Biochemist: What is the starting design, and how does it sit on the target?

The target, a START-like domain-containing protein from Bacteroidales: MAKTQFKIEYDMQGVPVTLLWQYIFMPHGLEQWFADEVRQDGKTFTFIWDDVPQQAALVSVRSGVYARFHWKDDGRERTFFEMRILVSELTDNKTLQITDFADSPGDVPESKDMWNQSIAALKRRLGL

The starting nanobody, numbered sequentially rather than by an antibody scheme: QVQLVESGGGLAKPGGSLRLSCVATGTIRIIDYMGWYRQAPGKDRELVAEISRDGSTNYADSVKGRFTISRDDAKNAVYLQMSDLKSEDTAVYYCNIERRLGPSAGAGSIDYWGQGTRVTVSS

Modelled complex:
Amino acid sequence: MAKTQFKIEYDMQGVPVTLLWQYIFMPHGLEQWFADEVRQDGKTFTFIWDDVPQQAALVSVRSGVYARFHWKDDGRERTFFEMRILVSELTDNKTLQITDFADSPGDVPESKDMWNQSIAALKRRLGL
Amino acid sequence: QVQLVESGGGLAKPGGSLRLSCVATGTIRIIDYMGWYRQAPGKDRELVAEISRDGSTNYADSVKGRFTISRDDAKNAVYLQMSDLKSEDTAVYYCNIERRLGPSAGAGSIDYWGQGTRVTVSS
């Protein structure tokens, strides 16, 4: 069964792009909200929760714009998760767009709930 | 680190009732499944009841209609109400939770287990 892609957008008004980028891509920043510990070795990221390591490959990146990851355990599936910074030309407002996959359309609401909780932690770190 | 604290076990007479409680503490994000397993002397550990985040339940045939599982997400707790207890319910009962590791489903899940609470049913 093909997994279901979904997107979520979060308002990051008032956050400089360079700071937001540090928190959504750099291991030191990701450790503040996304995972307990993050290690990077080349294109391999190791995310650790409760001492359990999970690996993802960095499959595409543009510094200050987006990073796209593929979970190693997804194997040959064409799945990923992506964090993307959108900047309004008119207002300079920042939006963080998350793209991810759920096992089925029925699982999407739960997955969004998980992201909402993690992004709430990010916003607290950013002073929002 | 997650810790499971179980309570409510003990001695009961046939036909009696007990209520088991399990509270998960520590760094917890979202718990997908919570459940109870049991292991009688000389037997394999078996599922008794489980409850998913949406409230869906699953029971072993041997306890259906006698046991009721419930959860309280505000307390990260799961309960097993045991009624009409029988001698064959005598076992060590283990609390189990399954927790998603991160916000992306592809990050996976992990199971945590309690140390167990003894239930003895005898006349």

Structural biologist: Every structure and binding outcome here is computed, not measured. The binder's CDR3 lays L101, P103, S104 and A107 against a largely aromatic target surface that includes F34, W49, W71 and W115. Its CDR1 and CDR2 meet a target helix carrying E110, D113, M114, Q117 and S118.

Biochemist: How does G102S, in CDR3, alter the interaction?

Structural biologist: The predicted interaction is diminished. Glycine only grazes target W49 and M114, while serine rests against W49. Neighbouring binder residues gain contacts, but A107 leaves W49. The loop may need glycine's flexibility, so G102 stays.

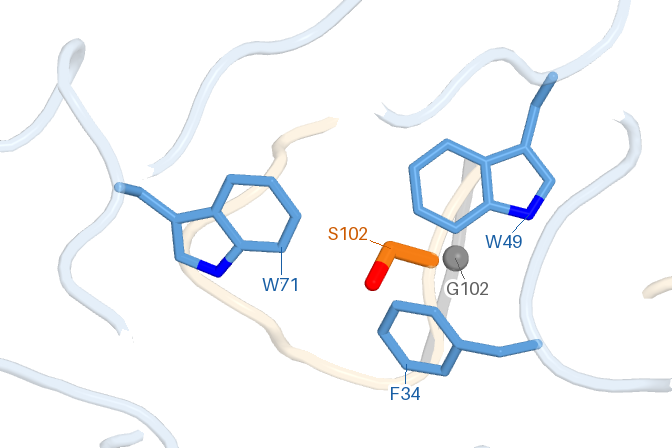
G102S beside target F34, W49 and W71, with the old side chain gray, the new one orange and target residues blue. Each close-up shows one of several predicted models, with close polar atoms joined by dashes; the text goes by what most predictions agree on, which may be fewer bonds.

Biochemist: How would you categorise I30L, in CDR1?

Structural biologist: Affinity-enhancing, by prediction. Both isomers lie against target M114 and Q117, but binder R29 now forms a salt bridge with target D36, and binder D32 reaches M114. Moving the branch away from the backbone may help the loop settle. This becomes the running best.

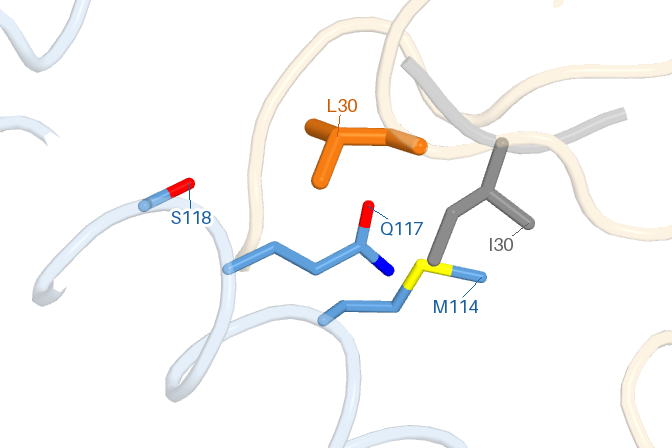
I30L with target M114, Q117 and S118.

Biochemist: Does binding shift with L101M, in CDR3?

Structural biologist: It shows no real shift in the prediction. Methionine keeps the backbone hydrogen bond to target W49 and the packing against W49, V52 and Q54. A flexible hydrophobic chain seems to do the same job, and leucine remains.

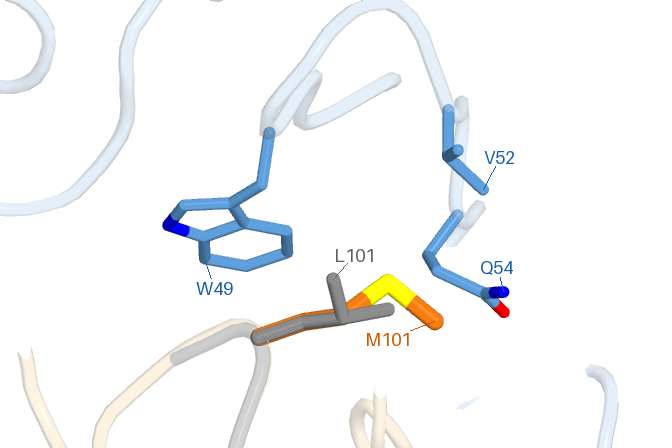
L101M with target W49, V52 and Q54.

Biochemist: How does D32Y, in CDR1, affect recognition?

Structural biologist: Predicted recognition is essentially unchanged. Aspartate touches target M114 but sits near the like charge of E110. Tyrosine removes that repulsion, lies against both residues and hydrogen-bonds to target D107. Those contacts don't explain the lack of gain, and the substitution is not kept.

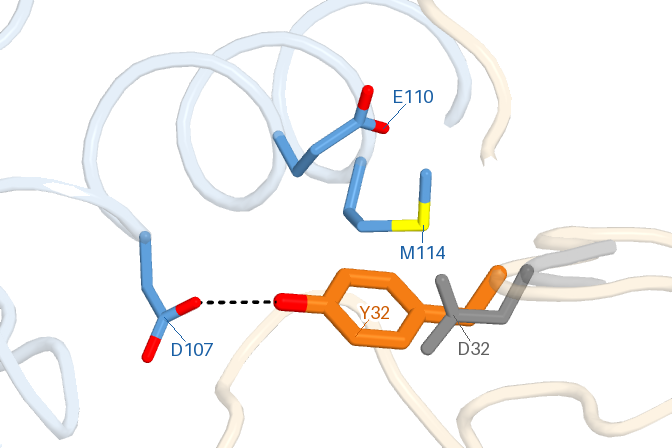
D32Y with target D107, E110 and M114.

Biochemist: What does D32S do to the interaction?

Structural biologist: It is predicted to be enhanced, giving a new running best. Serine also removes the negative charge, yet hardly brushes target E110 and M114. Since tyrosine brought no gain, I infer that the position suits a residue both neutral and small.

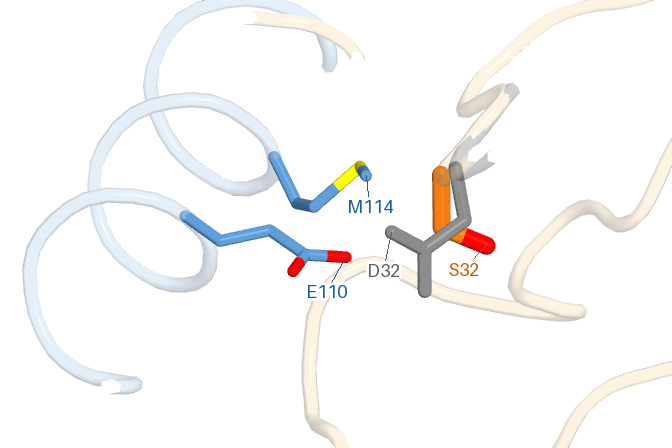
D32S with target E110 and M114.

Biochemist: Where would you class G106I, in CDR3?

Structural biologist: As affinity-reducing in the model. Glycine skims target W71, whereas isoleucine presses against W71, D73 and D74, and binder P103 loses target M114. Hydrophobic bulk is a poor partner for carboxylates and may displace the loop. Glycine is retained.

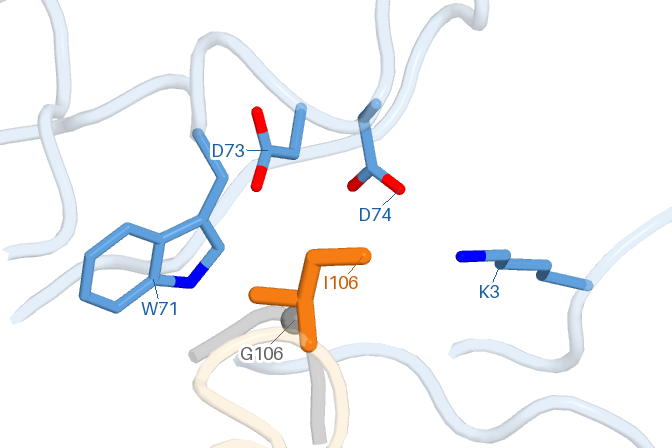
G106I with target K3, W71, D73 and D74.

Biochemist: Which way, if any, does binding move with P103Q, also in CDR3?

Structural biologist: Sharply downward, as predicted binding goes. Glutamine touches the same target residues, F34, M114, W115 and S118, so the contacts alone don't account for it. Proline probably stiffens the loop and suits this mostly nonpolar pocket better than an amide does. P103 stays.

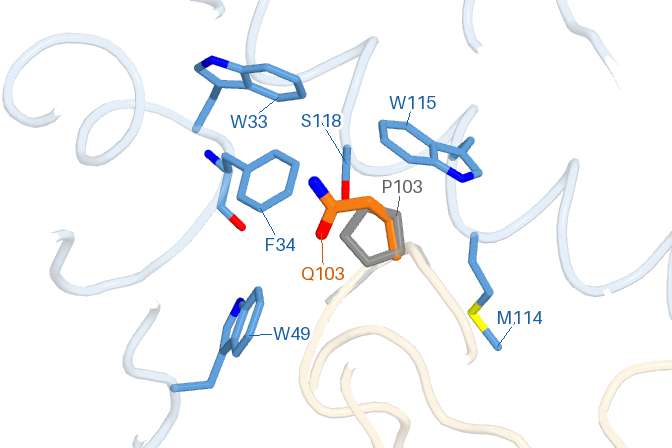
P103Q with target W33, F34, W49, M114, W115 and S118.

Biochemist: And recognition with S104Y, next along the loop?

Structural biologist: Modelled recognition worsens. Serine hydrogen-bonds to target W71 and D100; tyrosine gives up those bonds and lies against W49 and W71. Despite gains elsewhere, binder L101 loses its backbone bond to target W49, and binder R100 leaves target S111. The ring seems too large, so serine remains.

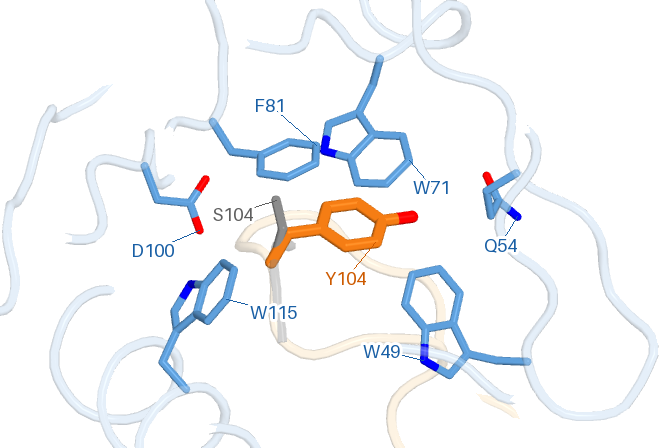
S104Y with target W49, Q54, W71, F81, D100 and W115.

Biochemist: How does the interaction respond to R99F, in CDR3?

Structural biologist: It weakens in the prediction. Arginine forms a salt bridge with D50 in a target loop, while phenylalanine finds no lasting partner. Binder R53 and R100 also lose some packing against the target helix. The charge pair appears useful, and R99 is kept.

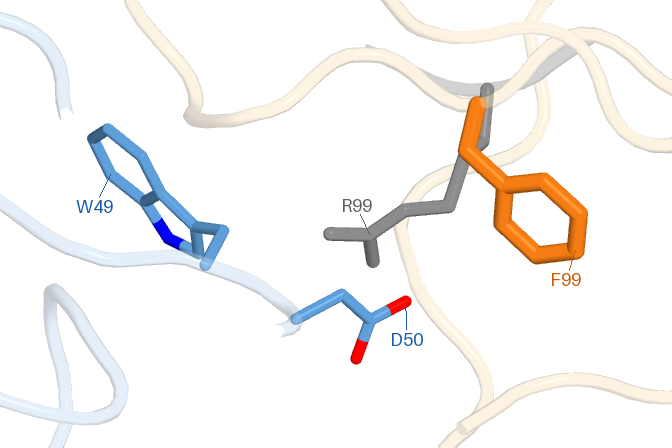
R99F with target W49 and D50.

Biochemist: What category does L101I fall into?

Structural biologist: Strongly affinity-reducing, by prediction. Isoleucine retains the backbone bond and packing with target W49 but no longer reaches V52. As methionine was tolerated, branching next to the backbone may be the problem, limiting reach or straining the loop. Leucine stays.

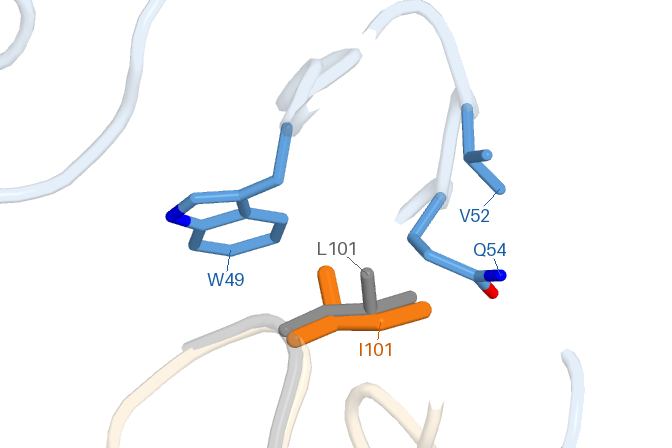
L101I with target W49, V52 and Q54.

Biochemist: Does the L30R variant shift binding?

Structural biologist: The predicted shift is downward. In the running best, leucine rests on target M114 and Q117, with a backbone hydrogen bond to Q117. Arginine keeps M114 and bonds to S118 but loses Q117, apparently a poor trade. L30 is retained.

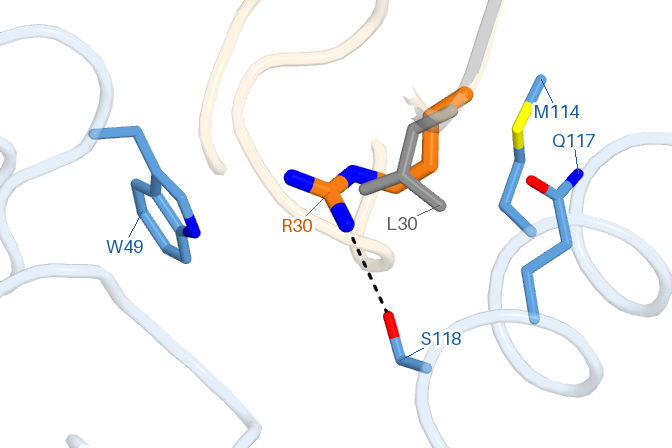
L30R with target W49, M114, Q117 and S118.

Biochemist: How does R53H, in CDR2, change recognition?

Structural biologist: Predicted recognition improves. Arginine lies against target D113 and Q117, forming a salt bridge with D113. Histidine hydrogen-bonds to D113 instead and rests on E110. A compact ring may fit this helix well enough to outweigh the lost charge pair. This is now the running best.

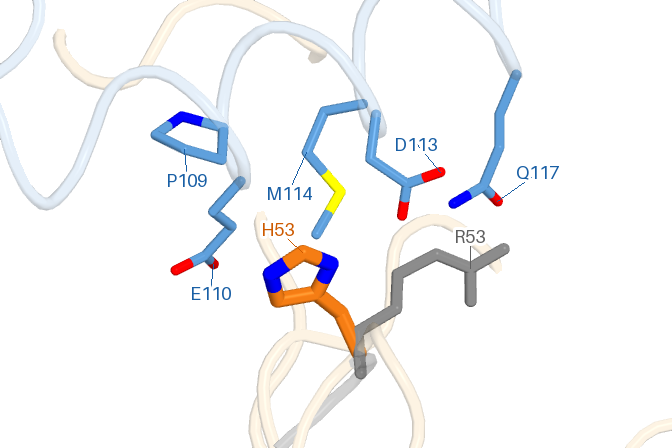
R53H with target P109, E110, D113, M114 and Q117.

Biochemist: What happens to the interaction with S104R?

Structural biologist: It is diminished in the model. Arginine trades serine's hydrogen bonds with target W71 and D100 for salt bridges with D73 and D74, and the pose shifts. Binder R29 gains contacts, but the binder loses L30's packing on Q117, S32's hydrogen bond to E110 and R99's bridge to D50. As with tyrosine, a large side chain seems to unsettle the wider interface. S104 stays.

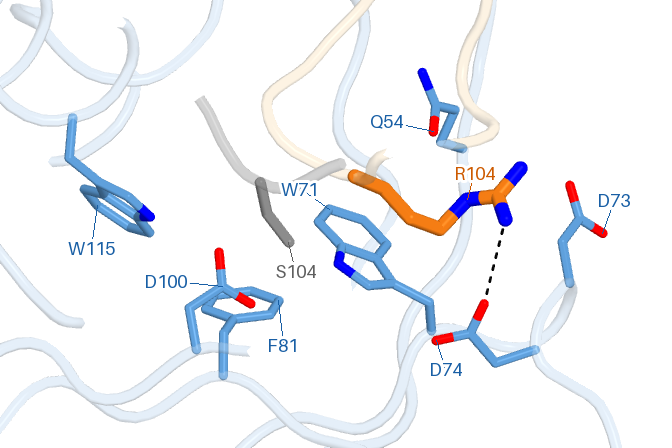
S104R with target Q54, W71, D73, D74, F81, D100 and W115.

Biochemist: How would you classify H53Y?

Structural biologist: As predicted to enhance affinity. Tyrosine gives up histidine's bond to target D113, but spreads across P109, E110 and D113 and hydrogen-bonds to the E110 backbone. The broader ring probably covers the helix better. It becomes the running best.

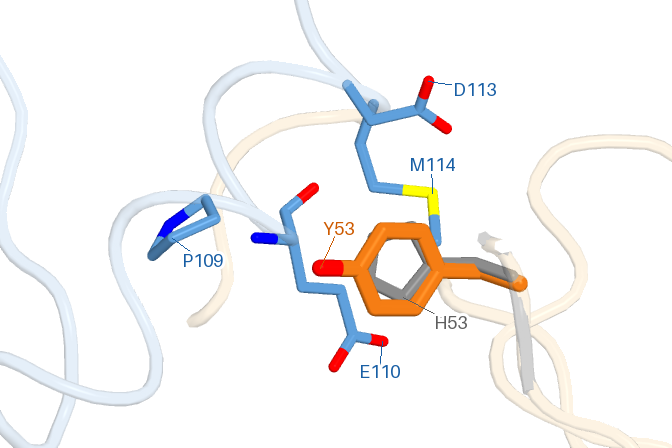
H53Y with target P109, E110, D113 and M114.

Biochemist: Does binding move with L30I, restoring the original residue?

Structural biologist: Predicted binding drops steeply. Isoleucine contacts target D113 and M114 instead of M114 and Q117, and binder Y53 loses its bond to the target's E110 backbone. This agrees with the earlier preference for leucine and suggests that positions 30 and 53 influence each other. Leucine stays.

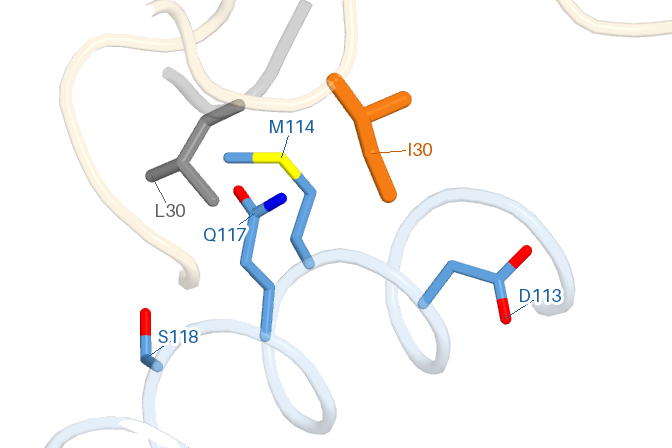
L30I with target D113, M114, Q117 and S118.

Biochemist: Which design is best overall?

Structural biologist: The one carrying I30L, D32S and, by way of histidine, R53Y. Its predicted binding is far better than the starting design's, and its interface is modelled with confidence.

Its sequence: QVQLVESGGGLAKPGGSLRLSCVATGTIRLISYMGWYRQAPGKDRELVAEISYDGSTNYADSVKGRFTISRDDAKNAVYLQMSDLKSEDTAVYYCNIERRLGPSAGAGSIDYWGQGTRVTVSS

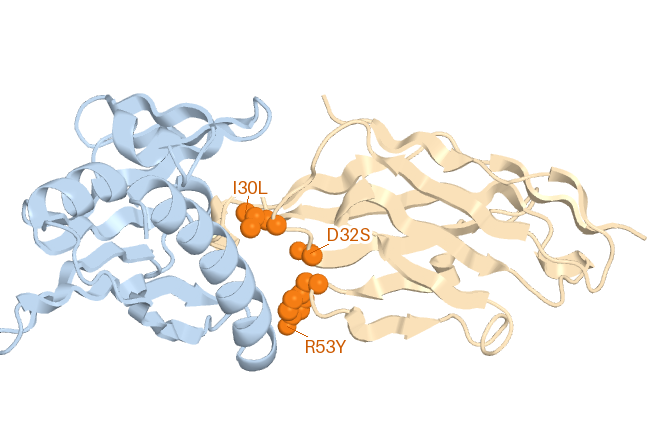
The final complex, with the target pale blue, the binder pale orange and side chains differing from the start as orange spheres.

Biochemist: So what does this target want from a binder?

Structural biologist: The predictions favor keeping the original CDR3: P103 in the target's aromatic pocket, leucine or methionine at 101 reaching target W49 and V52, a small S104 bonding to target W71 and D100, R99 paired with target D50, and glycines at 102 and 106.

Against the target helix, they favor leucine at binder position 30 on M114 and Q117, a small neutral serine at 32 beside E110, and tyrosine at 53 across P109, E110 and D113. They disfavor isoleucine at 30 or 101, arginine at 30, negative charge at 32, glutamine at 103 and bulk at 104 or 106, even where it adds contacts.